The target was a galectin from Euacanthomorphacea.

Target sequence: MADRDPVAADDRKRWDVLQRGGGDQHRKSDGHHGPRSPEQNTQTELSVPFRGHIAGGMQLGKKIIVVGAVDPRPDRFYIGLTCGCGTSRAPPSDVALEIGVRFRDRQVLRRARVSGTWGEIERGVPFFPFIRDQPFKIEICCERSRFRVLVDGQQLFDFYHRVTSLKDIDTLWINGSVSIAKLG

Starting minibinder sequence: MSEDEETWEARWDREDREEGLPPAGSSLYTEEEWERRDEEQVERLEAIVGEFGRNLRERLERRRR

A model of the two together, with the target as the first chain:
Amino acid sequence: MADRDPVAADDRKRWDVLQRGGGDQHRKSDGHHGPRSPEQNTQTELSVPFRGHIAGGMQLGKKIIVVGAVDPRPDRFYIGLTCGCGTSRAPPSDVALEIGVRFRDRQVLRRARVSGTWGEIERGVPFFPFIRDQPFKIEICCERSRFRVLVDGQQLFDFYHRVTSLKDIDTLWINGSVSIAKLG
Amino acid sequence: MSEDEETWEARWDREDREEGLPPAGSSLYTEEEWERRDEEQVERLEAIVGEFGRNLRERLERRRR
């Protein structure tokens, strides 16, 4: 289901180079009773680091959904919404929203990059919802003037648009101490 | 030039260092310390966002077994 959309088709860029260190490297040891079901390797297409295309870019009312789980001994993870894909390892000149989750001090850091320049970090959140080894669902809702971000249904923060050409925001980036179960 | 640009990870490593945080990948906590941090966090979540925190507590209790 998740990979029927063009996300996988537009991932021919360098994301697979970053993917080699994906955190789920041994799933084959447990359930090797099913002899041949290569389509059941959807986990490989959602390996972290992840970079995928947002079909049609962002638009008013669109929601990006990330269902994942925090690693057992996390350090940090990030989710980025970018304009174009940059290189396989470096952000492009325009990053509409970078969400950084840092476990050592329980911070949720947000910022944008506009024409190559990173803006100021916004930090305050009402609570830190991420717990090691636990699943989560992040929703990034695109509103007229801001992104609204919810975790497991609870609003965590708003982030006013610095990159205003919403259709240009067409790439989702996920990396760090996290695994992805589903994208929507 | 793309190979010489600062990567996401390198920028984050540099910024953490500038804030005085330990290097990424350091062993921060023992398992007992992680468990204590989990409990503290769930207690705070229960106090602030009740039902959300209780759901997380139930998940954590299931994991401990």
């Amino acid at each position: 289901m998740a990979d029927r959309d063009p996300v996988a088709a537009d991932d021919r860029k360098r994301w697979d180079v970053l993917q080699r260190g994906g955190g789920d490297q041994h799933r084959k040891s447990d359930g090797h009773h099913g002899p041949r079901s290569p389509e059941q390797n959807t986990q490989t297409e959602l390996s972290v680091p992840f970079r995928g295309h947002i079909a049609g870019g962002m638009q008013l009312g669109k929601k990006i959904i990330v269902v994942g789980a925090v690693d057992p001994r996390p350090d940090r993870f990030y989710i980025g919404l970018t304009c174009g894909c940059g290189t396989s390892r470096a952000p492009p000149s325009d990053v509409a929203l970078e969400i950084g989750v840092r476990f050592r001090d329980r911070q949720v850091l947000r910022r944008a990059r506009v024409s190559g320049t990173w803006g100021e970090i916004e930090r305050g959140v009402p609570f830190f919802p991420f717990i090691r080894d636990q699943p989560f669902k992040i929703e990034i809702c695109c509103e007229r003037s801001r992104f609204r971000v919810l975790v497991d249904g609870q609003q965590l923060f708003d982030f006013y648009h610095r990159v205003t050409s919403l259709k240009d925001i067409d790439t989702l980036w996920i990396n760090g101490s996290v695994s992805i179960a589903k994208l929507g | 030039m793309s190979e010489d640009e600062e990567t996401w990870e390198a920028r984050w490593d540099r910024e953490d260092r500038e804030e005085g945080l330990p290097p990424a990948g350091s062993s921060l906590y023992t398992e007992e310390e992680w468990e204590r941090r989990d409990e503290e966090q769930v207690e705070r979540l229960e106090a602030i966002v009740g039902e959300f925190g209780r759901n997380l507590r139930e998940r954590l209790e299931r994991r401990r077994r």

All structures and effects described here came from a prediction model, and real binding may differ.

## Design 1: E9M, P23R, G25A

In the binder, E9 of helix 1 grazed target R76, Y78 and N175. In the following loop, P23 brushed target R104 and the G25 backbone hydrogen-bonded to target D75. Together, the substitutions were predicted to leave binding essentially unchanged, so the starting sequence remained the current lead. M9 packed against target R76 and Y78, and R23 formed a salt bridge with target D75, perhaps offsetting the hydrogen bond lost at A25.

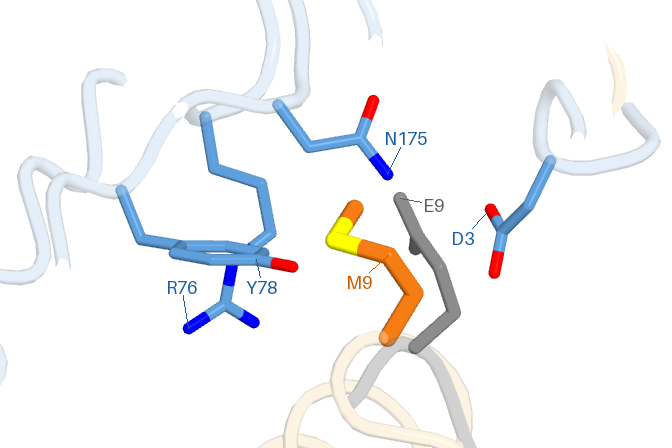
E9M near target R76, Y78 and N175, with the old side chain gray, the new one orange and target residues blue. Throughout, dashed lines are the polar contacts of just the one model drawn; the text goes by what most predictions agree on, which may be fewer bonds.

## Design 2: L21H

Binder loop residue L21 lay against target R102 and R104. Histidine brought no clear predicted gain or loss and was not kept. It hydrogen-bonded to target R102 and D105, but binder L28 lost its packing on target R104, possibly an even trade.

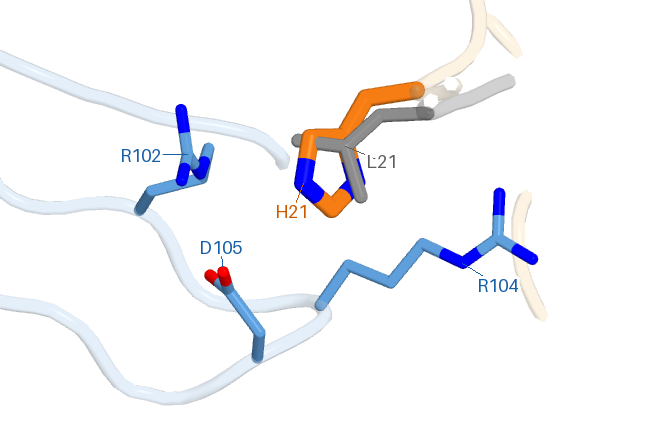
L21H beside target R102, R104 and D105.

## Design 3: E40N, Q41N, R59T

In binder helix 2, E40 skimmed target R106, while Q41 hydrogen-bonded to the backbone of target F128 and F130 and packed against F128 and I131. R59, in helix 3, rested on target P135. The combination was predicted to impair binding and was dropped. N40 and T59 made no lasting contacts, and N41 retained only I131. Asparagine, one methylene shorter than glutamine, probably could not reach the backbone, though any of the substitutions may have contributed.

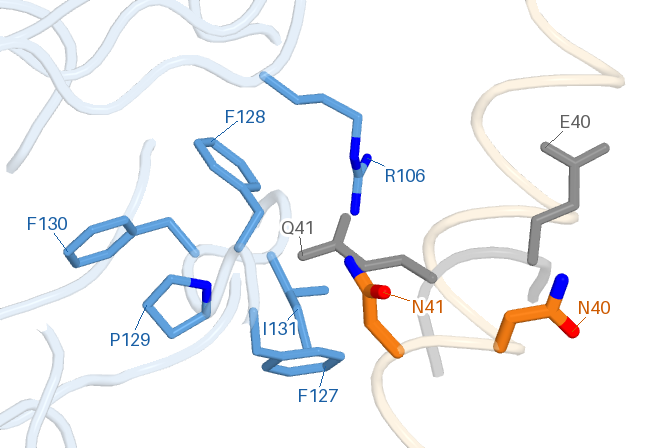
Q41N and E40N with target R106, F128, F130 and I131.

## Design 4: S27D, L56K, R63Q

Binder loop residue S27 had no stable partner. In helix 3, L56 touched target I131, and R63 bridged to target D133 and hydrogen-bonded to the R132 backbone, close to that arginine's positive charge. This design was predicted to bind more tightly and became the current lead.

K56 kept the I131 contact while adding a salt bridge to target D152 and hydrogen bonds to Q134 and P135. Lysine plausibly suited the site because its hydrocarbon stem can pack while its tip pairs with an acid. Q63 traded the salt bridge and like-charge pairing for a hydrogen bond to the target D133 backbone; D27 remained unengaged. Their separate contributions were unresolved.

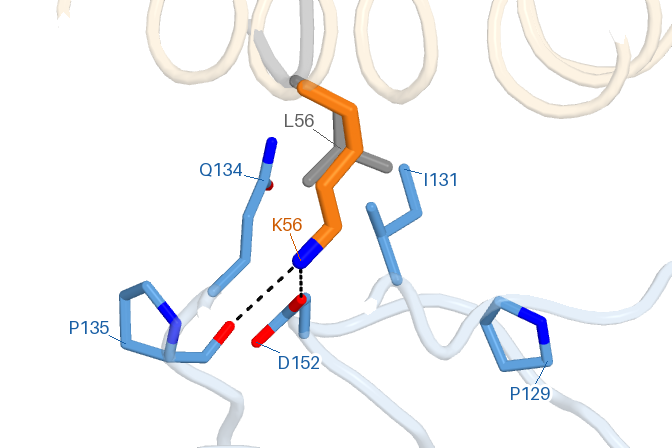
L56K among target I131, Q134, P135 and D152.

## Design 5: D16N, L21H, V49L

D16, in binder helix 1, formed salt bridges with target R76, R102 and R104. Among the binder's loop residues, L21 touched target R102 and V49 touched target F127. The result was a predicted gain, and all three substitutions were carried forward.

N16 packed on target R76 and hydrogen-bonded to R102, H21 hydrogen-bonded to target R102 and R104, and the longer L49 reached Q154 as well as F127. Binder E9 also gained a hydrogen bond to target Y78. Since L21H alone had made little difference earlier, the benefit probably depended on the other substitutions or their combination.

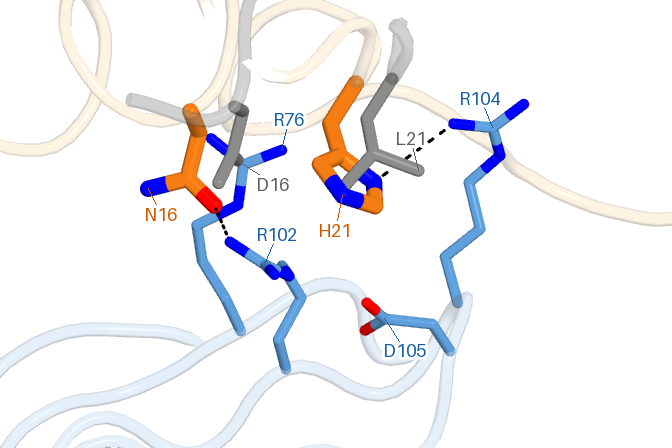
L21H and D16N with target R76, R102, R104 and D105.

## Design 6: W8L

W8, in binder helix 1, lay against target Y78, G80, T82, P91, V95, E98 and W173, and hydrogen-bonded to R89 and E98. With leucine, predicted binding stayed about level, and the current lead stood. L8 touched target P91, W118 and W173, while binder W12 picked up target E98 and N175. The neighboring tryptophan may have compensated for the smaller side chain.

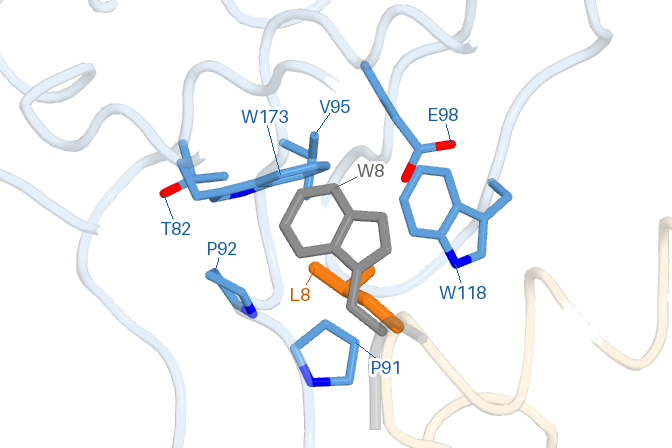
W8L near target T82, P91, V95, E98, W118 and W173.

## Design 7: A24L

Binder loop residue A24 made only glancing contact with target D75 and R76. The substitution had no appreciable predicted effect and was set aside. L24 packed against target W15 and R76, but binder D13 lost its salt bridge to R76, which may have cancelled any benefit.

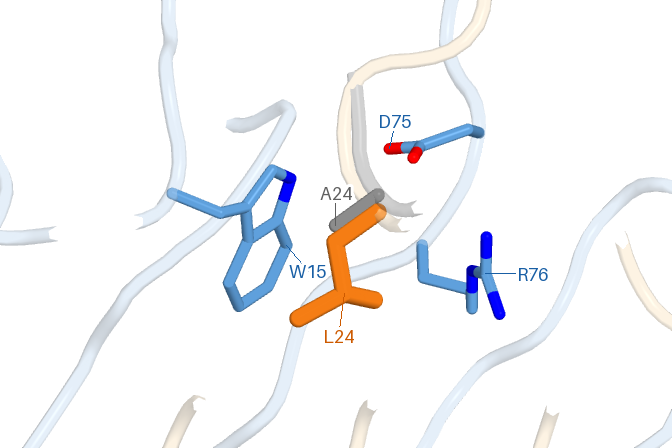
A24L beside target W15, D75 and R76.

## Design 8: E9I, E19K, W34F

In binder helix 1, E9 hydrogen-bonded to target Y78 and N175, and E19 formed salt bridges with target R102 and R123. W34, in helix 2, packed against target R73, P74 and R132. These substitutions were predicted to destabilize the complex severely and were rejected. The model found no reliable binding arrangement, so new contacts could not be assigned. Placing lysine beside arginines was one plausible cause.

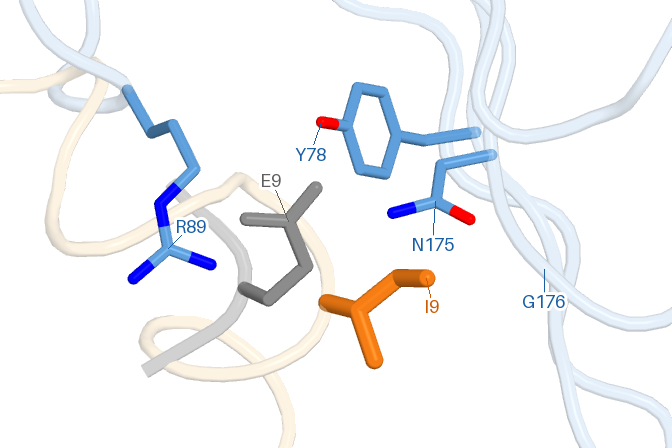
E9I, overlaid on the earlier design's pose, near target Y78 and N175.

## Design 9: R44Q

R44, in binder helix 2, had no persistent target contact. Glutamine left predicted binding much as it was and was not adopted. Q44 only brushed target R106, suggesting that this position contributed little.

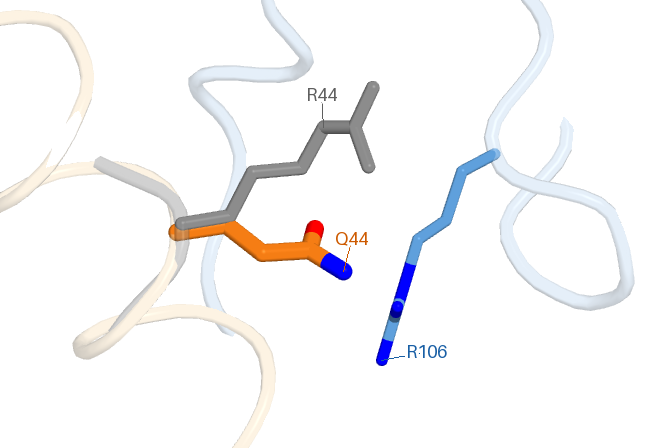
R44Q near target R106.

## Design 10: E19R

Binder E19 paired with the positive charges of target R102 and R123. Reversing its charge caused a large predicted loss, and glutamate was retained. R19 sat near the same arginines, presumably turning attraction into repulsion. This lone substitution supported the suspicion about lysine in design 8.

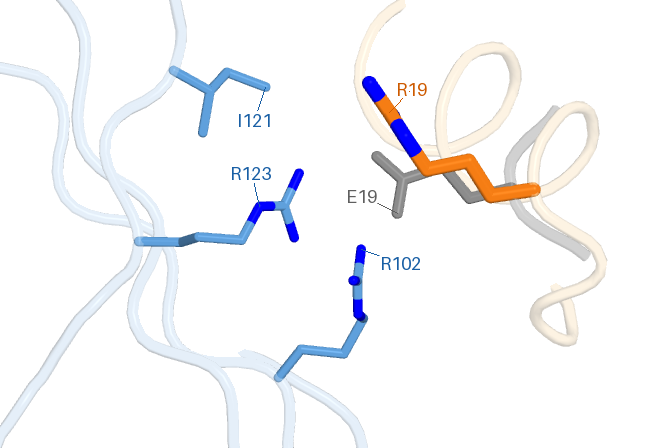
E19R with target R102, I121 and R123.

## Design 11: G50P

G50, at the start of binder helix 3, had no steady hold on the target. Proline was predicted to stabilize the complex, making this design the current lead. P50 did not engage the target either, although nearby binder F52 gained packing against target F127. Proline restricts the backbone and often fits a helix's first turn, so it may have steadied the helix in its binding position.

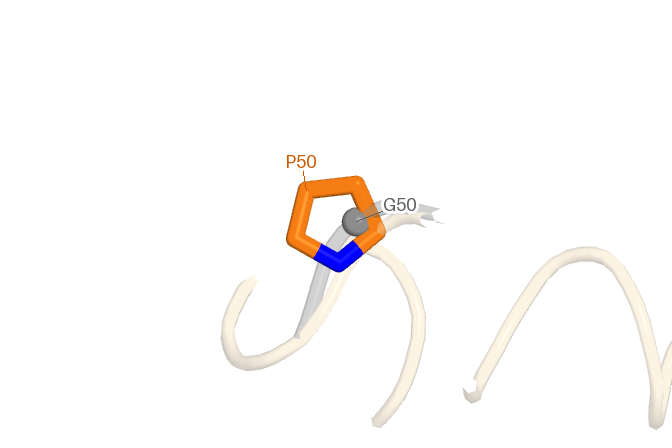
G50P, with no target residue close enough to draw.

## Design 12: E9W, N16D, G25K

Binder E9 hydrogen-bonded to target Y78 and N175, N16 to target R102, and the G25 backbone to target D75. The design was predicted to bind more weakly and was discarded. W9 packed against target R76, Y78, N175 and G176, D16 regained salt bridges to R76 and R102, and K25 touched target P6. However, the hydrogen bonds from binder positions 9, 20, 21 and 25 disappeared, which may have outweighed these additions.

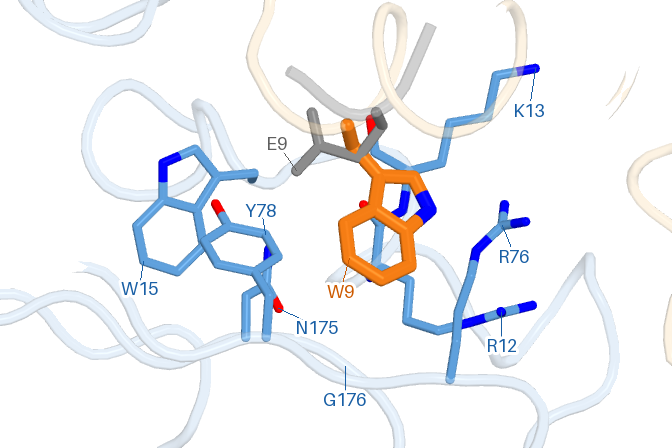
E9W among target R76, Y78, N175 and G176.

## Design 13: E19Y, G25R, E35W

Binder E19 bridged to target R102 and R123, G25 bonded through its backbone to target D75, and E35 of helix 2 grazed target R132. A predicted loss followed, leaving the current lead in place. R25 and W35 preserved their predecessors' contacts, but Y19 found no partner. The binder shifted, and its W8 left target Y78 and G80. Losing the acid at position 19 was a likely contributor.

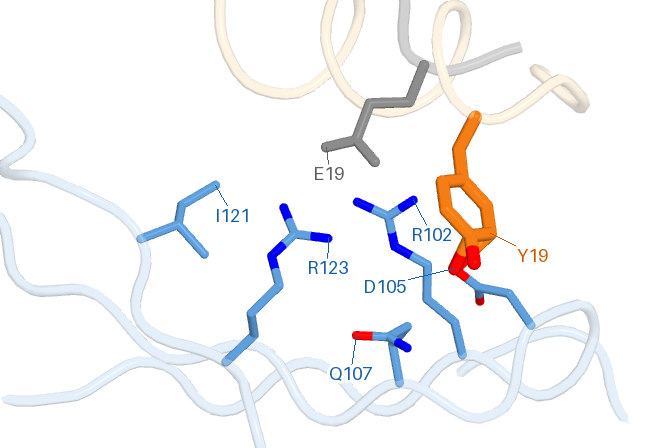
E19Y near target R102, D105 and R123.

## Design 14: W34M

Binder W34 covered target R73, P74 and R132. Methionine was predicted to impair binding and was not kept. M34 held only R132, and binder N16, P22 and L28 also lost contacts. The broad indole ring probably spanned this patch in a way a narrow, flexible chain could not.

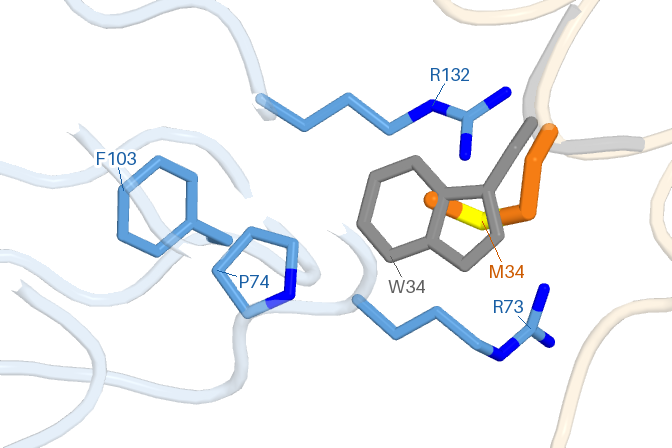
W34M beside target R73, P74 and R132.

## Design 15: G20L, D38Y, L49M

The backbone of binder loop residue G20 hydrogen-bonded to target R104. D38, in helix 2, formed a salt bridge with target R132, and L49 packed on target F127 and Q154. Predicted binding was far weaker, and the design was abandoned. No dependable pose emerged to explain why, though losing glycine's flexibility or aspartate's charge could have mattered.

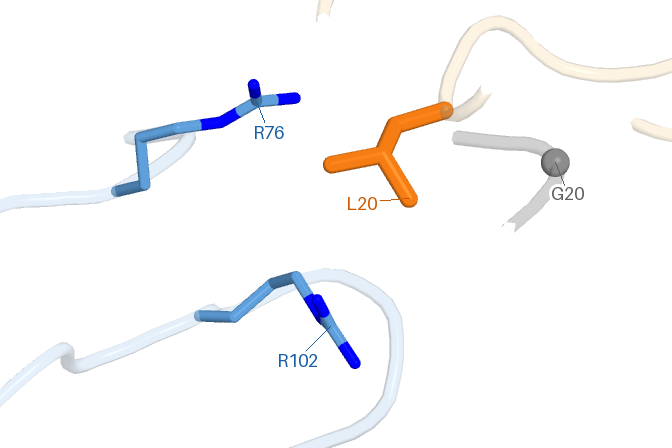
G20L, superimposed on the earlier design's pose, near target R76 and R102.

## Design 16: E9K, P22S, Q63A

Binder E9 hydrogen-bonded to target Y78 and N175, loop residue P22 contacted target R76 and R104, and Q63 bonded to the target D133 backbone. The set was predicted to destabilize the complex and was rejected. None of the replacements held a steady contact, and the binder moved, losing its hold on target T82 and R89. The loss could not be traced to any single substitution.

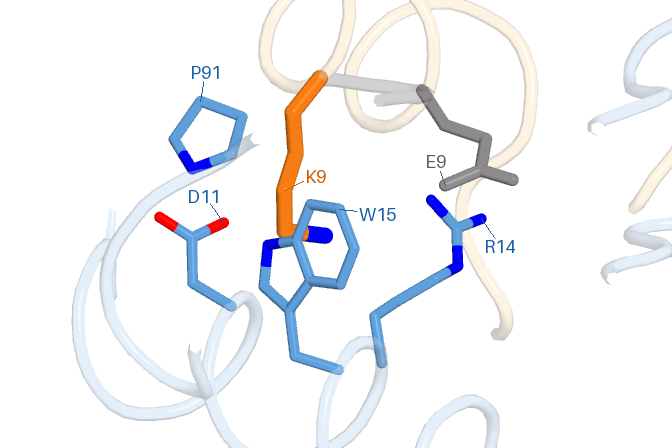
E9K, with the old binder laid onto the new pose, near target D11, R14, W15 and P91.

## What the predictions favored

Design 11 was the best overall, with a confidently modelled interface and much tighter predicted binding than the start. It carried D16N, L21H, S27D, V49L, G50P, L56K and R63Q.

Final sequence: MSEDEETWEARWDRENREEGHPPAGSDLYTEEEWERRDEEQVERLEAILPEFGRNKRERLERQRR

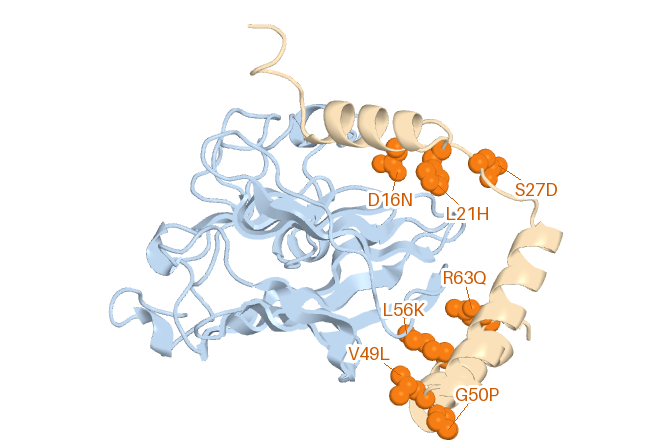
The final complex, with the target pale blue, the binder pale orange and the substituted side chains as orange spheres.

The predictions favored a binder that complemented this arginine-rich surface. The clearest preferences were for an acid at binder position 19, facing target R102 and R123, and a broad aromatic ring at 34, over target R73, P74 and R132. Proline was favored at 50, apparently for structural reasons.

Evidence from combined substitutions supported neutral polar residues at binder positions 16 and 21 near target R102, glutamine at 41 for the target F128 and F130 backbone, leucine at 49 against target F127, and lysine at 56 beside target D152. Binder W8 and W12 packed on the target's strands, although position 8 tolerated leucine.

The main things to avoid were positive charge at binder position 19 and methionine at 34. Less certainly, the predictions disfavored giving up the hydrogen bonds of binder E9 and Q41 or the salt bridge of D38. Extra packing alone, as at position 24, brought no predicted gain.